User: Which surface of this DUF35 domain-containing protein does the antibody Fv cover?

Target: MQPWFVDFAEGIDDGDPIYLACAECGSTALPPRTVCPECGTRTLEERSLAETATVTASTTIFSSIPEFADETPYTVVIAAFDEGVQLTGQLRGADEVDRGESVTVNVEERGDDEWLITFSPTD

Starting Fv: VH: QVQLVESGGGVVRPGRSLRLSCAASGFTLEFYDMNWVRQAPGKGLEWVAYISDDGSDKYYRDSVKGRFTISRDDSKNTLYLQMNSLRTEDTAVYYCARVRTIYFSSYSTPTFLDVWGLGTTVTVSS VL: DIVMTQSPLSLSVTPGEPASISCRSSQSLGLSLSSEFADWYLQKPGHSPQLLIYLTLNRASGVPDRFSGSGSGTEYTLKISRVEAEDVGVYYCMQADDSSSTFGQGTKLEIK

The predicted pose of the binder on its target:
């Protein structure tokens, strides 16, 4: 239960995920902050996160928690956005993906205020 | 130059108390969950305690529950470990470590320890 | 309540040769998504631990690409493709669940 994460995931679902960035140094504040995590200034601005990211790692999960057991095997992707955010998600629309490939971020609602980040290959 | 520096270690008799401090610099402590990890002489790493970024969740290894209290003062950018009723088995180097999170889901998100302090030595002996 | 078991506990390697360290978790992986990953730490002699590999696969900043991680299920592996003298130290795997963290016993790597 992290309210900021629910808001962020809903932003991904709407196609406009919002994060905070420092107006002075450009550092990202995800989770949302009242001060810059790098320079300490209170000058933080809302910015939209890109829809696409670059794969930095992936692995296949063959045995998982009950919530995902019917989905095994599935691939987990770690992807980095140019803005400096990294996210982990389940792969959709392909069985595998290589490091350096472009992926599009999305989310799946799993229950009341429960969200899962997903990635799919970019067309 | 992200850095964690522990202090407050020393030599004490069993049953006494110590308070360890972990000063963070180069980053804002408020944004991070934090751990204490210890290492007895000649032994491996042993997790001790965890505190969430807002301080609402704290967890301890069973052997220190009721004796140790993790806390934070984000206005001073400092993490603490209050160690009461010390035992000889608590003799170790104590490290603070920053928890990094790469988000995945609302209810489960993997973490790792990306920044470690220099360590402070606690010796409990008669 | 995870127990992480490393193998081997000690490794003596000729420079330039590969090394492999395995780590096995004792718990069912159906308890938490955090237990689907393992991290690796290196403690060089006289130093603090440092992050080497996070989330099974990813090298931390500044870690050479001769280090790689792999694994799934209850079995995780750290590989060094060509061991160098600077790689000496004790390697620890670590896994977390929702409320605790557990380190392996450590694997001491020495140069032969």
């Amino acid at each position: 239960m992290q309210p900021w994460f629910v808001d962020f995931a809903e932003g991904i679902d709407d196609g406009d995920p919002i994060y905070l960035a420092c107006a002075e140094c450009g550092s990202t504040a995800l989770p949302p902050r009242t001060v810059c995590p790098e320079c300490g200034t209170r000058t933080l601005e809302e910015r939209s996160l890109a829809e696409t990211a670059t794969v930095t790692a992936s692995t296949t999960i063959f045995s998982s928690i009950p919530e995902f057991a019917d989905e095994t095997p599935y691939t987990v992707v770690i992807a980095a956005f140019d803005e400096g955010v990294q996210l982990t998600g389940q792969l959709r629309g392909a069985d595998e993906v290589d490091r350096g490939e472009s992926v599009t971020v999305n989310v799946e609602e799993r229950g009341d205020d429960e969200w899962l980040i997903t990635f799919s290959p970019t067309d | 130059q992200v850095q964690l520096v522990e202090s407050g270690g020393g030599v004490v008799r069993p049953g006494r108390s110590l308070r360890l401090s972990c000063a963070a610099s180069g980053f804002t402590l408020e944004f991070y969950d934090m751990n204490w990890v210890r290492q007895a002489p000649g032994k491996g790493l042993e997790w001790v305690a965890y505190i969430s970024d807002d301080g609402s969740d704290k967890y301890y290894r069973d052997s220190v529950k009721g004796r140790f209290t993790i806390s934070r003062d984000d206005s001073k950018n400092t993490l603490y470990l209050q160690m009461n009723s010390l035992r000889t088995e608590d003799t170790a180097v104590y490290y603070c470590a920053r928890v990094r999170t790469i988000y995945f889901s609302s209810y489960s998100t993997p973490t790792f320890l990306d920044v470690w302090g220099l360590g402070t030595t606690v010796t409990v002996s008669s | 309540d995870i127990v992480m078991t490393q193998s081997p506990l000690s490794l003596s390697v000729t420079p330039g040769e590969p090394a492999s360290i395995s780590c096995r978790s004792s718990q069912s992986l159906g308890l938490s998504l955090s237990s689907e990953f393992a991290d690796w730490y290196l403690q060089k002699p006289g130093h603090s631990p440092q992050l080497l590999i996070y989330l099974t696969l990813n090298r931390a900043s500044g870690v050479p690409d001769r280090f790689s991680g792999s694994g799934s299920g209850t079995e995780y592996t750290l590989k060094i493709s060509r061991v160098e003298a600077e790689d000496v130290g004790v390697y620890y795997c670590m896994q977390a669940d929702d409320s605790s963290s557990t380190f392996g016993q450590g694997t001491k790597l020495e140069i032969k």

Advisor: It covers the strands around Q86–Q90 and W115–I117, the helical W4 and F5, and nearby loops. VH CDR-H3 lies along those strands, VH CDR-H1 meets the P37 loop, and VL covers I65, V76 and I78. Structures and changes in binding here are all computed, not measured. Binder residues carry VH or VL, numbered sequentially along each chain; unlabelled residues are the target's.

User: What happens with VH I102→L and VL N58→L?

Advisor: VH I102 rests against Q86, L87 and T88, while VL N58 grazes T56, A57 and I78. The pair is predicted to destabilize the complex, so the starting design remains the incumbent. VL L58 settles against A57 and I78, but VH L102 only brushes T88, a loss that may dominate in this background.

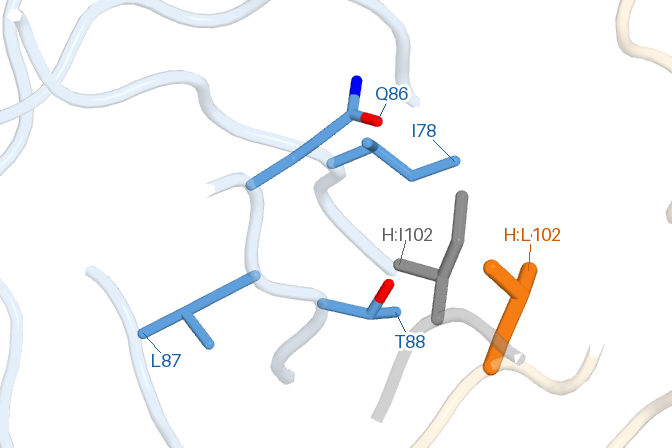
VH I102→L near Q86, L87 and T88, with the old side chain gray, the new orange and target residues blue. These views use one predicted model apiece and draw its polar contacts as dashes; only those that persist from model to model count as bonds in the text.

User: And VH S106→F alone?

Advisor: The serine touches F5 and E114 and hydrogen-bonds to the backbone of D113 and W115. This replacement is predicted to destabilize the complex. Phenylalanine meets M1, E114 and W115, but its bulk apparently cannot make up for the lost hydrogen bonds.

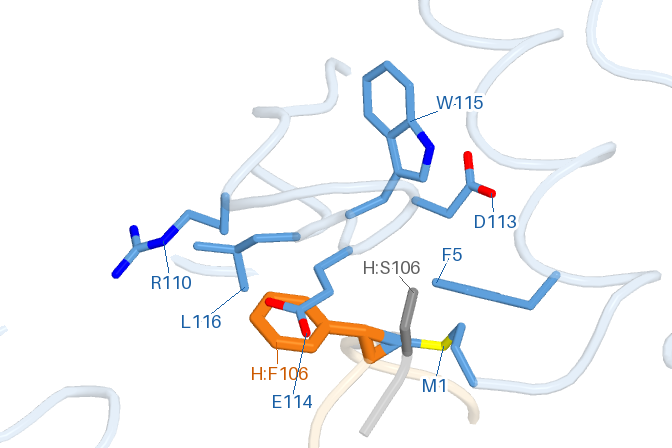
VH S106→F beside M1, D113, E114 and W115.

User: What about VH T28→V, VH P110→L and VL L29→D?

Advisor: VH T28 hydrogen-bonds to the backbone of C36 and P37; the others lack steady contacts. Predicted stability is about unchanged, and the incumbent stays. VH L110 reaches T88, while valine, lacking a hydroxyl, keeps only the backbone bond and packing with P37. Gains and losses may cancel.

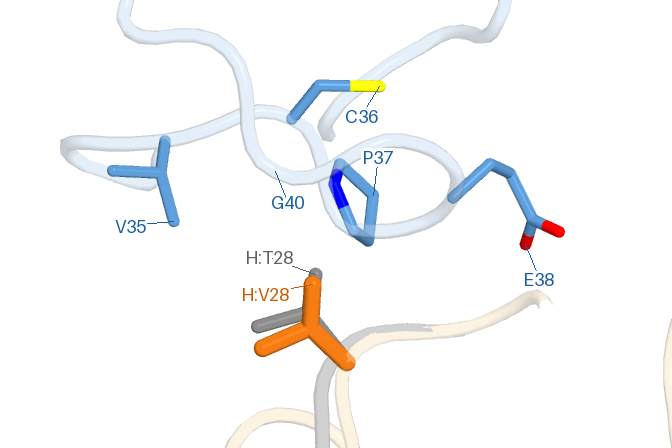
VH T28→V beside C36 and P37.

User: How do VH I102→Y, VH Y103→D and VH S106→V fare?

Advisor: VH I102 covers Q86–T88, VH S106 bonds to D113 and W115, and VH Y103 lies against W4, F5 and P31 while pairing with the T88 backbone. This step is predicted to destabilize the complex greatly. No reliable pose emerges, though a charge among those nonpolar rings is plausibly costly.

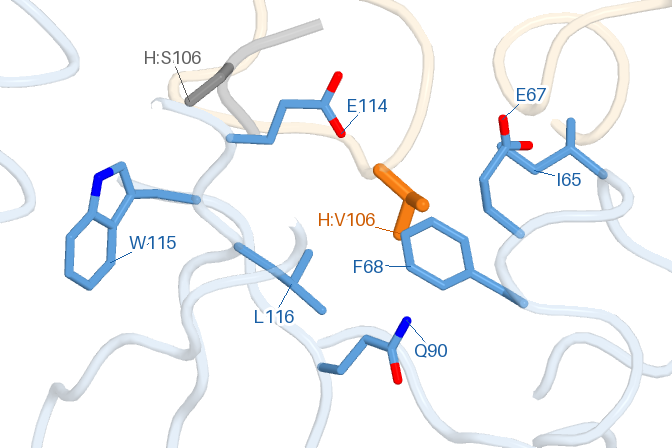
VH S106→V, overlaid on the earlier pose, near E114, W115 and L116.

User: And VH F104→L with VL S32→M and VL L33→H?

Advisor: VH F104 sits on T88, G89, Q90 and L116, VL S32 skims I65, and VL L33 touches I65 and F68. Strong destabilization of the complex is predicted. VH L104 loses Q90, VL M32 only grazes E67, and VL H33 has no lasting contact. Poorer packing in both chains probably contributes.

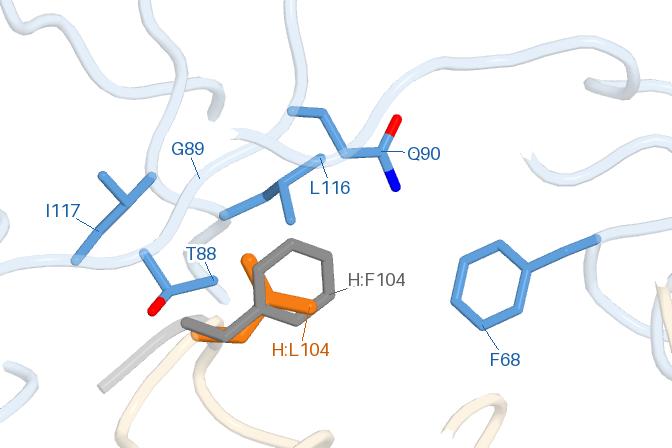
VH F104→L among T88, Q90 and L116.

User: What do VH F104→P and VH S106→A do?

Advisor: The originals pair with the backbone of I117 and W115, respectively. Replacing them is predicted to destabilize the complex. The pose shifts, VH P104 meets F5, L87 and I117, and VH A106 disengages. Proline has no amide hydrogen to donate, which may disrupt the pairing.

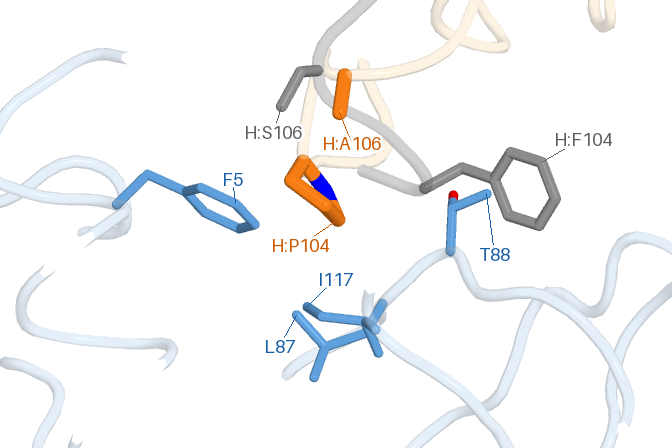
VH F104→P and VH S106→A near F5, L87 and I117, with the old binder overlaid on the new pose.

User: What about VL G30→P and VL L55→F?

Advisor: VL G30 brushes P66, and VL L55 leans on I78. Together the replacements are predicted to destabilize the complex. Proline finds no steady partner, and phenylalanine gives up I78 for a faint touch on T88, suggesting a poorer fit.

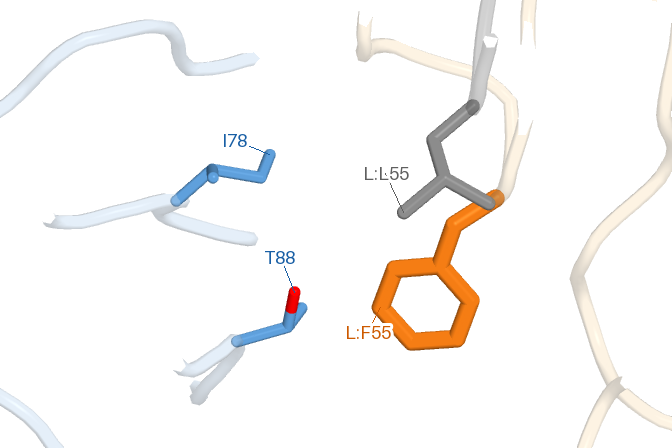
VL L55→F near I78 and T88.

User: Suppose VH T28→V and VH F104→L accompany VL L31→G?

Advisor: VH T28 holds C36 and P37, VH F104 spans T88–Q90 and L116, and VL L31 skims I65. This step is predicted to destabilize the complex. Glycine still skims I65, so the likelier costs are valine's missing side-chain hydrogen bonds and leucine's failure to reach Q90.

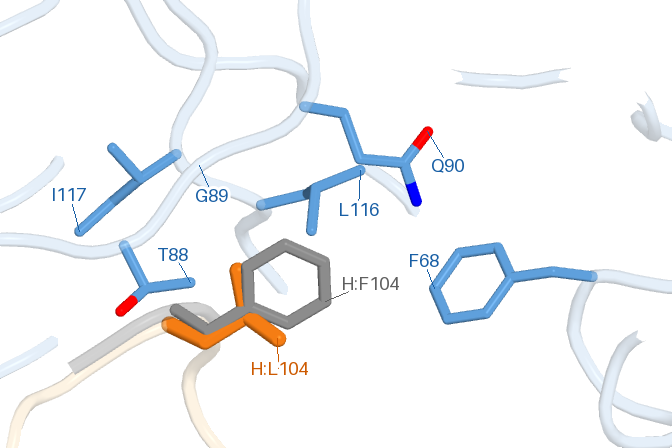
VH F104→L beside G89, Q90 and L116.

User: And VH Y103→L with VH F104→L?

Advisor: The first ring contacts W4, F5 and P31, the second T88–Q90 and L116. Losing both is predicted to destabilize the complex severely. The pose is too uncertain to assign contacts, but the broad aromatic faces may be what seats this loop.

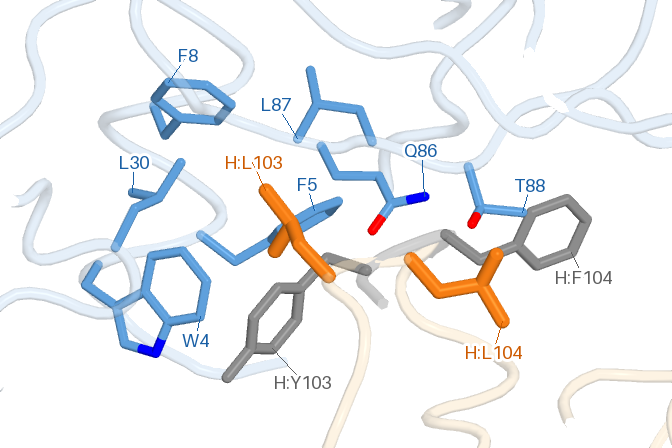
VH Y103→L and VH F104→L near W4, F5 and T88.

User: What follows from VH P110→L and VL E36→Q?

Advisor: VH P110 has no steady partner, and VL E36 only grazes I61, S64 and I65. The pair is predicted to stabilize the complex, giving a new incumbent. VH L110 contacts T88, while VL Q36 lies against I61 and hydrogen-bonds to the S63 backbone. VH F104 also gains V76. A neutral amide may suit the partly nonpolar patch better than a charge, though neither replacement is isolated.

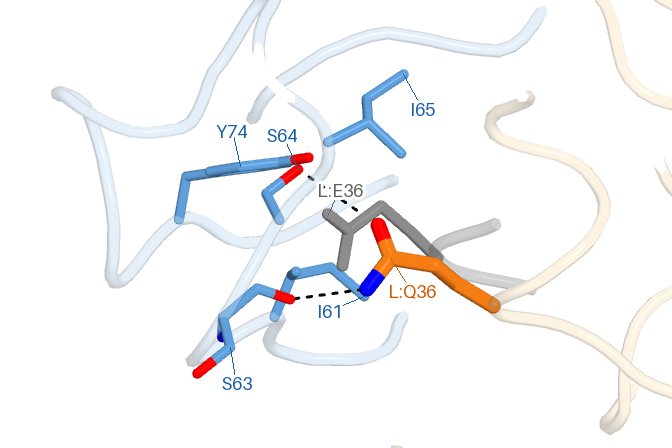
VL E36→Q beside I61, S63 and I65.

User: What does VH I102→L do by itself now?

Advisor: Isoleucine lies along Q86, L87 and T88. The replacement is predicted to stabilize the complex and is carried forward. Leucine keeps only Q86, so the contacts do not explain the gain. Its earlier setback involves another background and an accompanying replacement, suggesting that context matters.

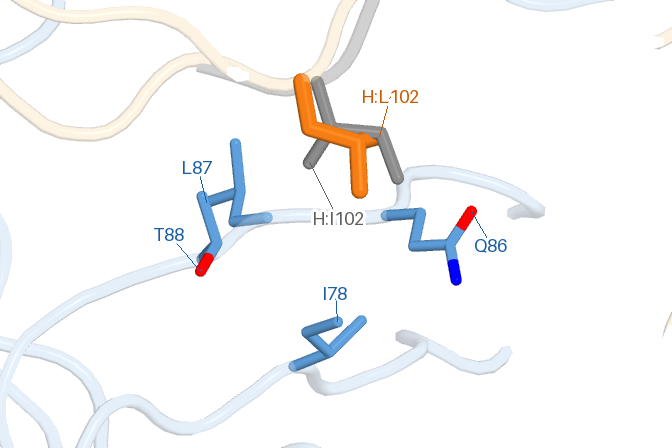
VH I102→L beside Q86, L87 and T88.

User: How about VH Y107→L, VL L31→K and VL N58→L?

Advisor: VH Y107 now touches M1 and hydrogen-bonds to E114, VL L31 brushes I65, and VL N58 bonds to T56. The combination is predicted to destabilize the complex. VH L107 meets M1, E67 and E114, VL K31 still brushes I65, and VL L58 covers A57 and I78. However, VH Y103 and VH L110 lose their hold on T88, which may be the cost.

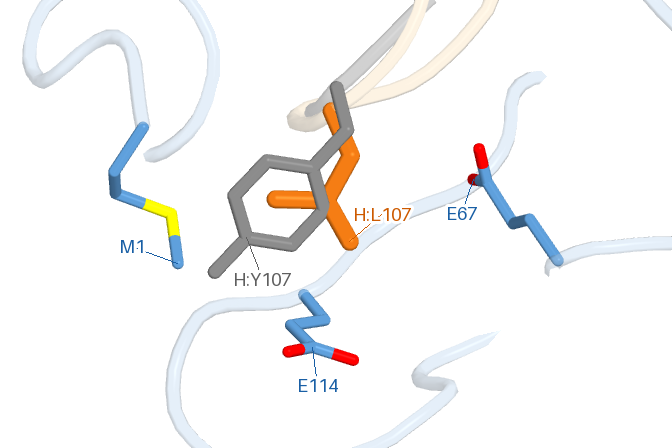
VH Y107→L near M1, E67 and E114.

User: And VH Y107→L alone?

Advisor: The tyrosine again starts against M1 and E114. The complex is predicted to be about as stable, so the incumbent stands. Leucine touches E67 instead, implying that the hydrogen bond to E114 is dispensable.

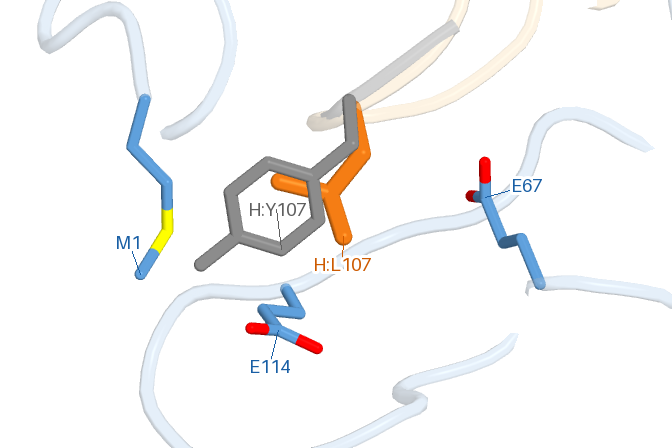
VH Y107→L with M1, E67 and E114.

User: What if VH Y107→L comes with VL L29→D and VL N58→L?

Advisor: VH Y107 contacts M1 and E114, VL L29 now touches S64, and VL N58 bonds to T56. This step is predicted to stabilize the complex, and all three enter the incumbent. VH L107 meets E67 and E114, VL D29 has no steady contact, and VL L58 spreads over T56, A57 and I78. VH Y103 gains backbone bonding to T88. The new packing may pay off when that pairing survives, but no single replacement can take credit.

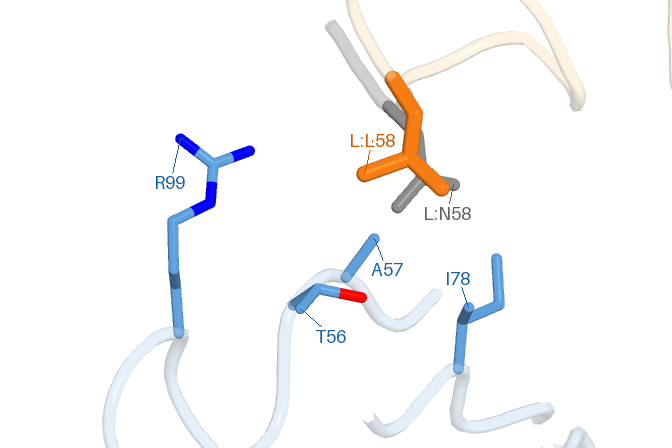
VL N58→L beside T56, A57 and I78.

User: What about VH E30→R, VH F104→Y and VL Q36→A?

Advisor: VH E30 grazes V35 and R42, VH F104 nestles among F68, V76, T88–Q90 and L116, and VL Q36 touches I61 and I65. A large destabilization of the complex is predicted. Arginine merely brushes T34, tyrosine loses F68, V76 and Q90, and alanine loses I65. VH T28 also sheds contacts. The added hydroxyl may fit poorly, though the losses are widespread.

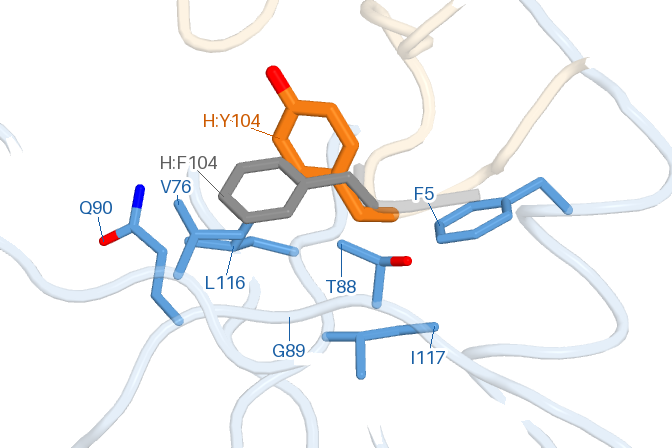
VH F104→Y among V76, T88, Q90 and L116.

User: And VH L107→R?

Advisor: Leucine rests against E67 and E114. The replacement is predicted to leave stability essentially unchanged and is not kept. Arginine retains both contacts and adds a salt bridge to E114, perhaps offset by the cost of stripping water from the charges.

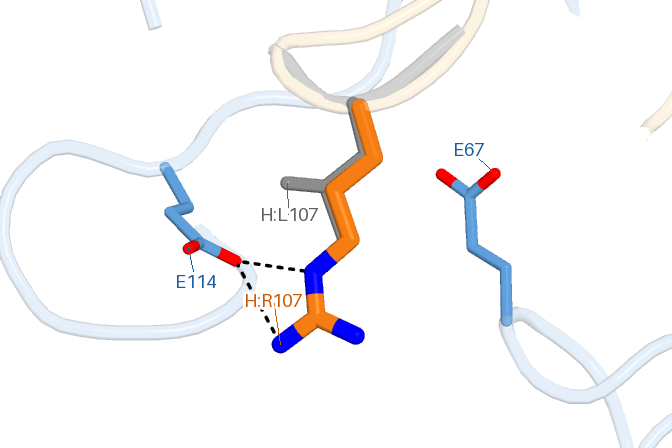
VH L107→R beside E67 and E114.

User: How do VH L107→H, VL L31→W and VL L55→Y fare?

Advisor: VH L107 touches E67 and E114, VL L31 skims I65 and P66, and VL L55 contacts I78. These replacements are predicted to destabilize the complex sharply. Histidine hydrogen-bonds to E114, tryptophan meets P66 and tyrosine keeps I78, yet VH L102 and VH Y103 lose T88. The larger rings may dislodge CDR-H3 from that strand.

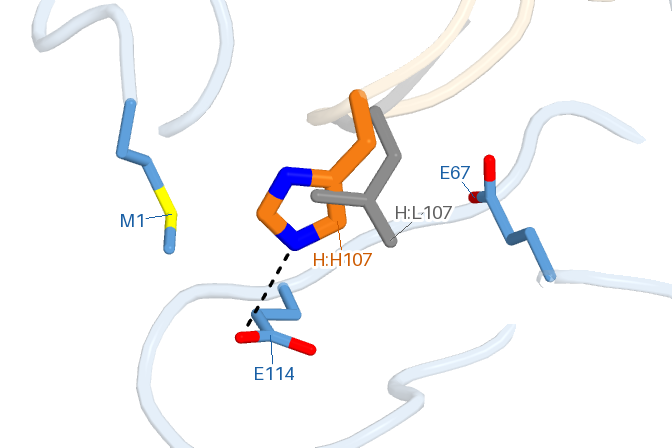
VH L107→H near M1, E67 and E114.

User: Which design is best overall?

Advisor: The incumbent, carrying VH I102→L, VH Y107→L, VH P110→L, VL L29→D, VL E36→Q and VL N58→L. Together these are predicted to stabilize the complex greatly relative to the start, with a confidently modelled interface.

Its sequence: VH: QVQLVESGGGVVRPGRSLRLSCAASGFTLEFYDMNWVRQAPGKGLEWVAYISDDGSDKYYRDSVKGRFTISRDDSKNTLYLQMNSLRTEDTAVYYCARVRTLYFSSLSTLTFLDVWGLGTTVTVSS VL: DIVMTQSPLSLSVTPGEPASISCRSSQSDGLSLSSQFADWYLQKPGHSPQLLIYLTLLRASGVPDRFSGSGSGTEYTLKISRVEAEDVGVYYCMQADDSSSTFGQGTKLEIK

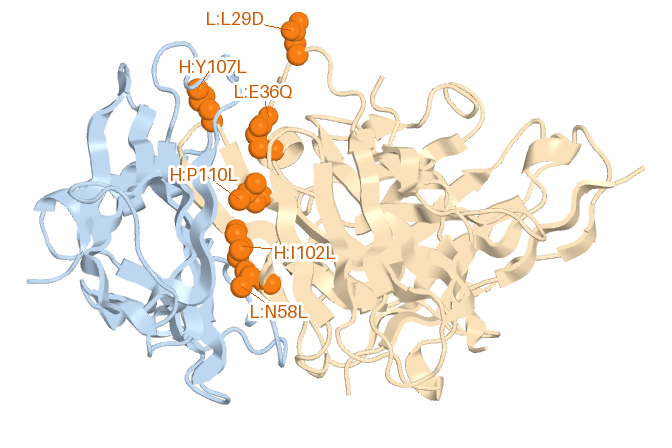
The whole final complex, with the target pale blue, the binder pale orange and side chains that differ from the start as orange spheres.

User: What does this target want from a binder?

Advisor: The predictions favor a CDR-H3 that pairs with the backbone of T88, W115 and I117, with tyrosine at VH 103, phenylalanine at VH 104 and a small hydrogen-bonding serine at VH 106. The evidence for the two rings comes only from combined replacements.

Around that core, they favor leucines at VH 102 and VH 110 by T88, leucines at VL 55 and VL 58 over I78, a nonpolar VL 33 against I65, and glutamine at VL 36 beside I61. VH 107 is permissive, accepting tyrosine, leucine or arginine.

They disfavor bulk at VH 106, combinations that replace either central ring, and peripheral contacts gained at the expense of backbone pairing with T88.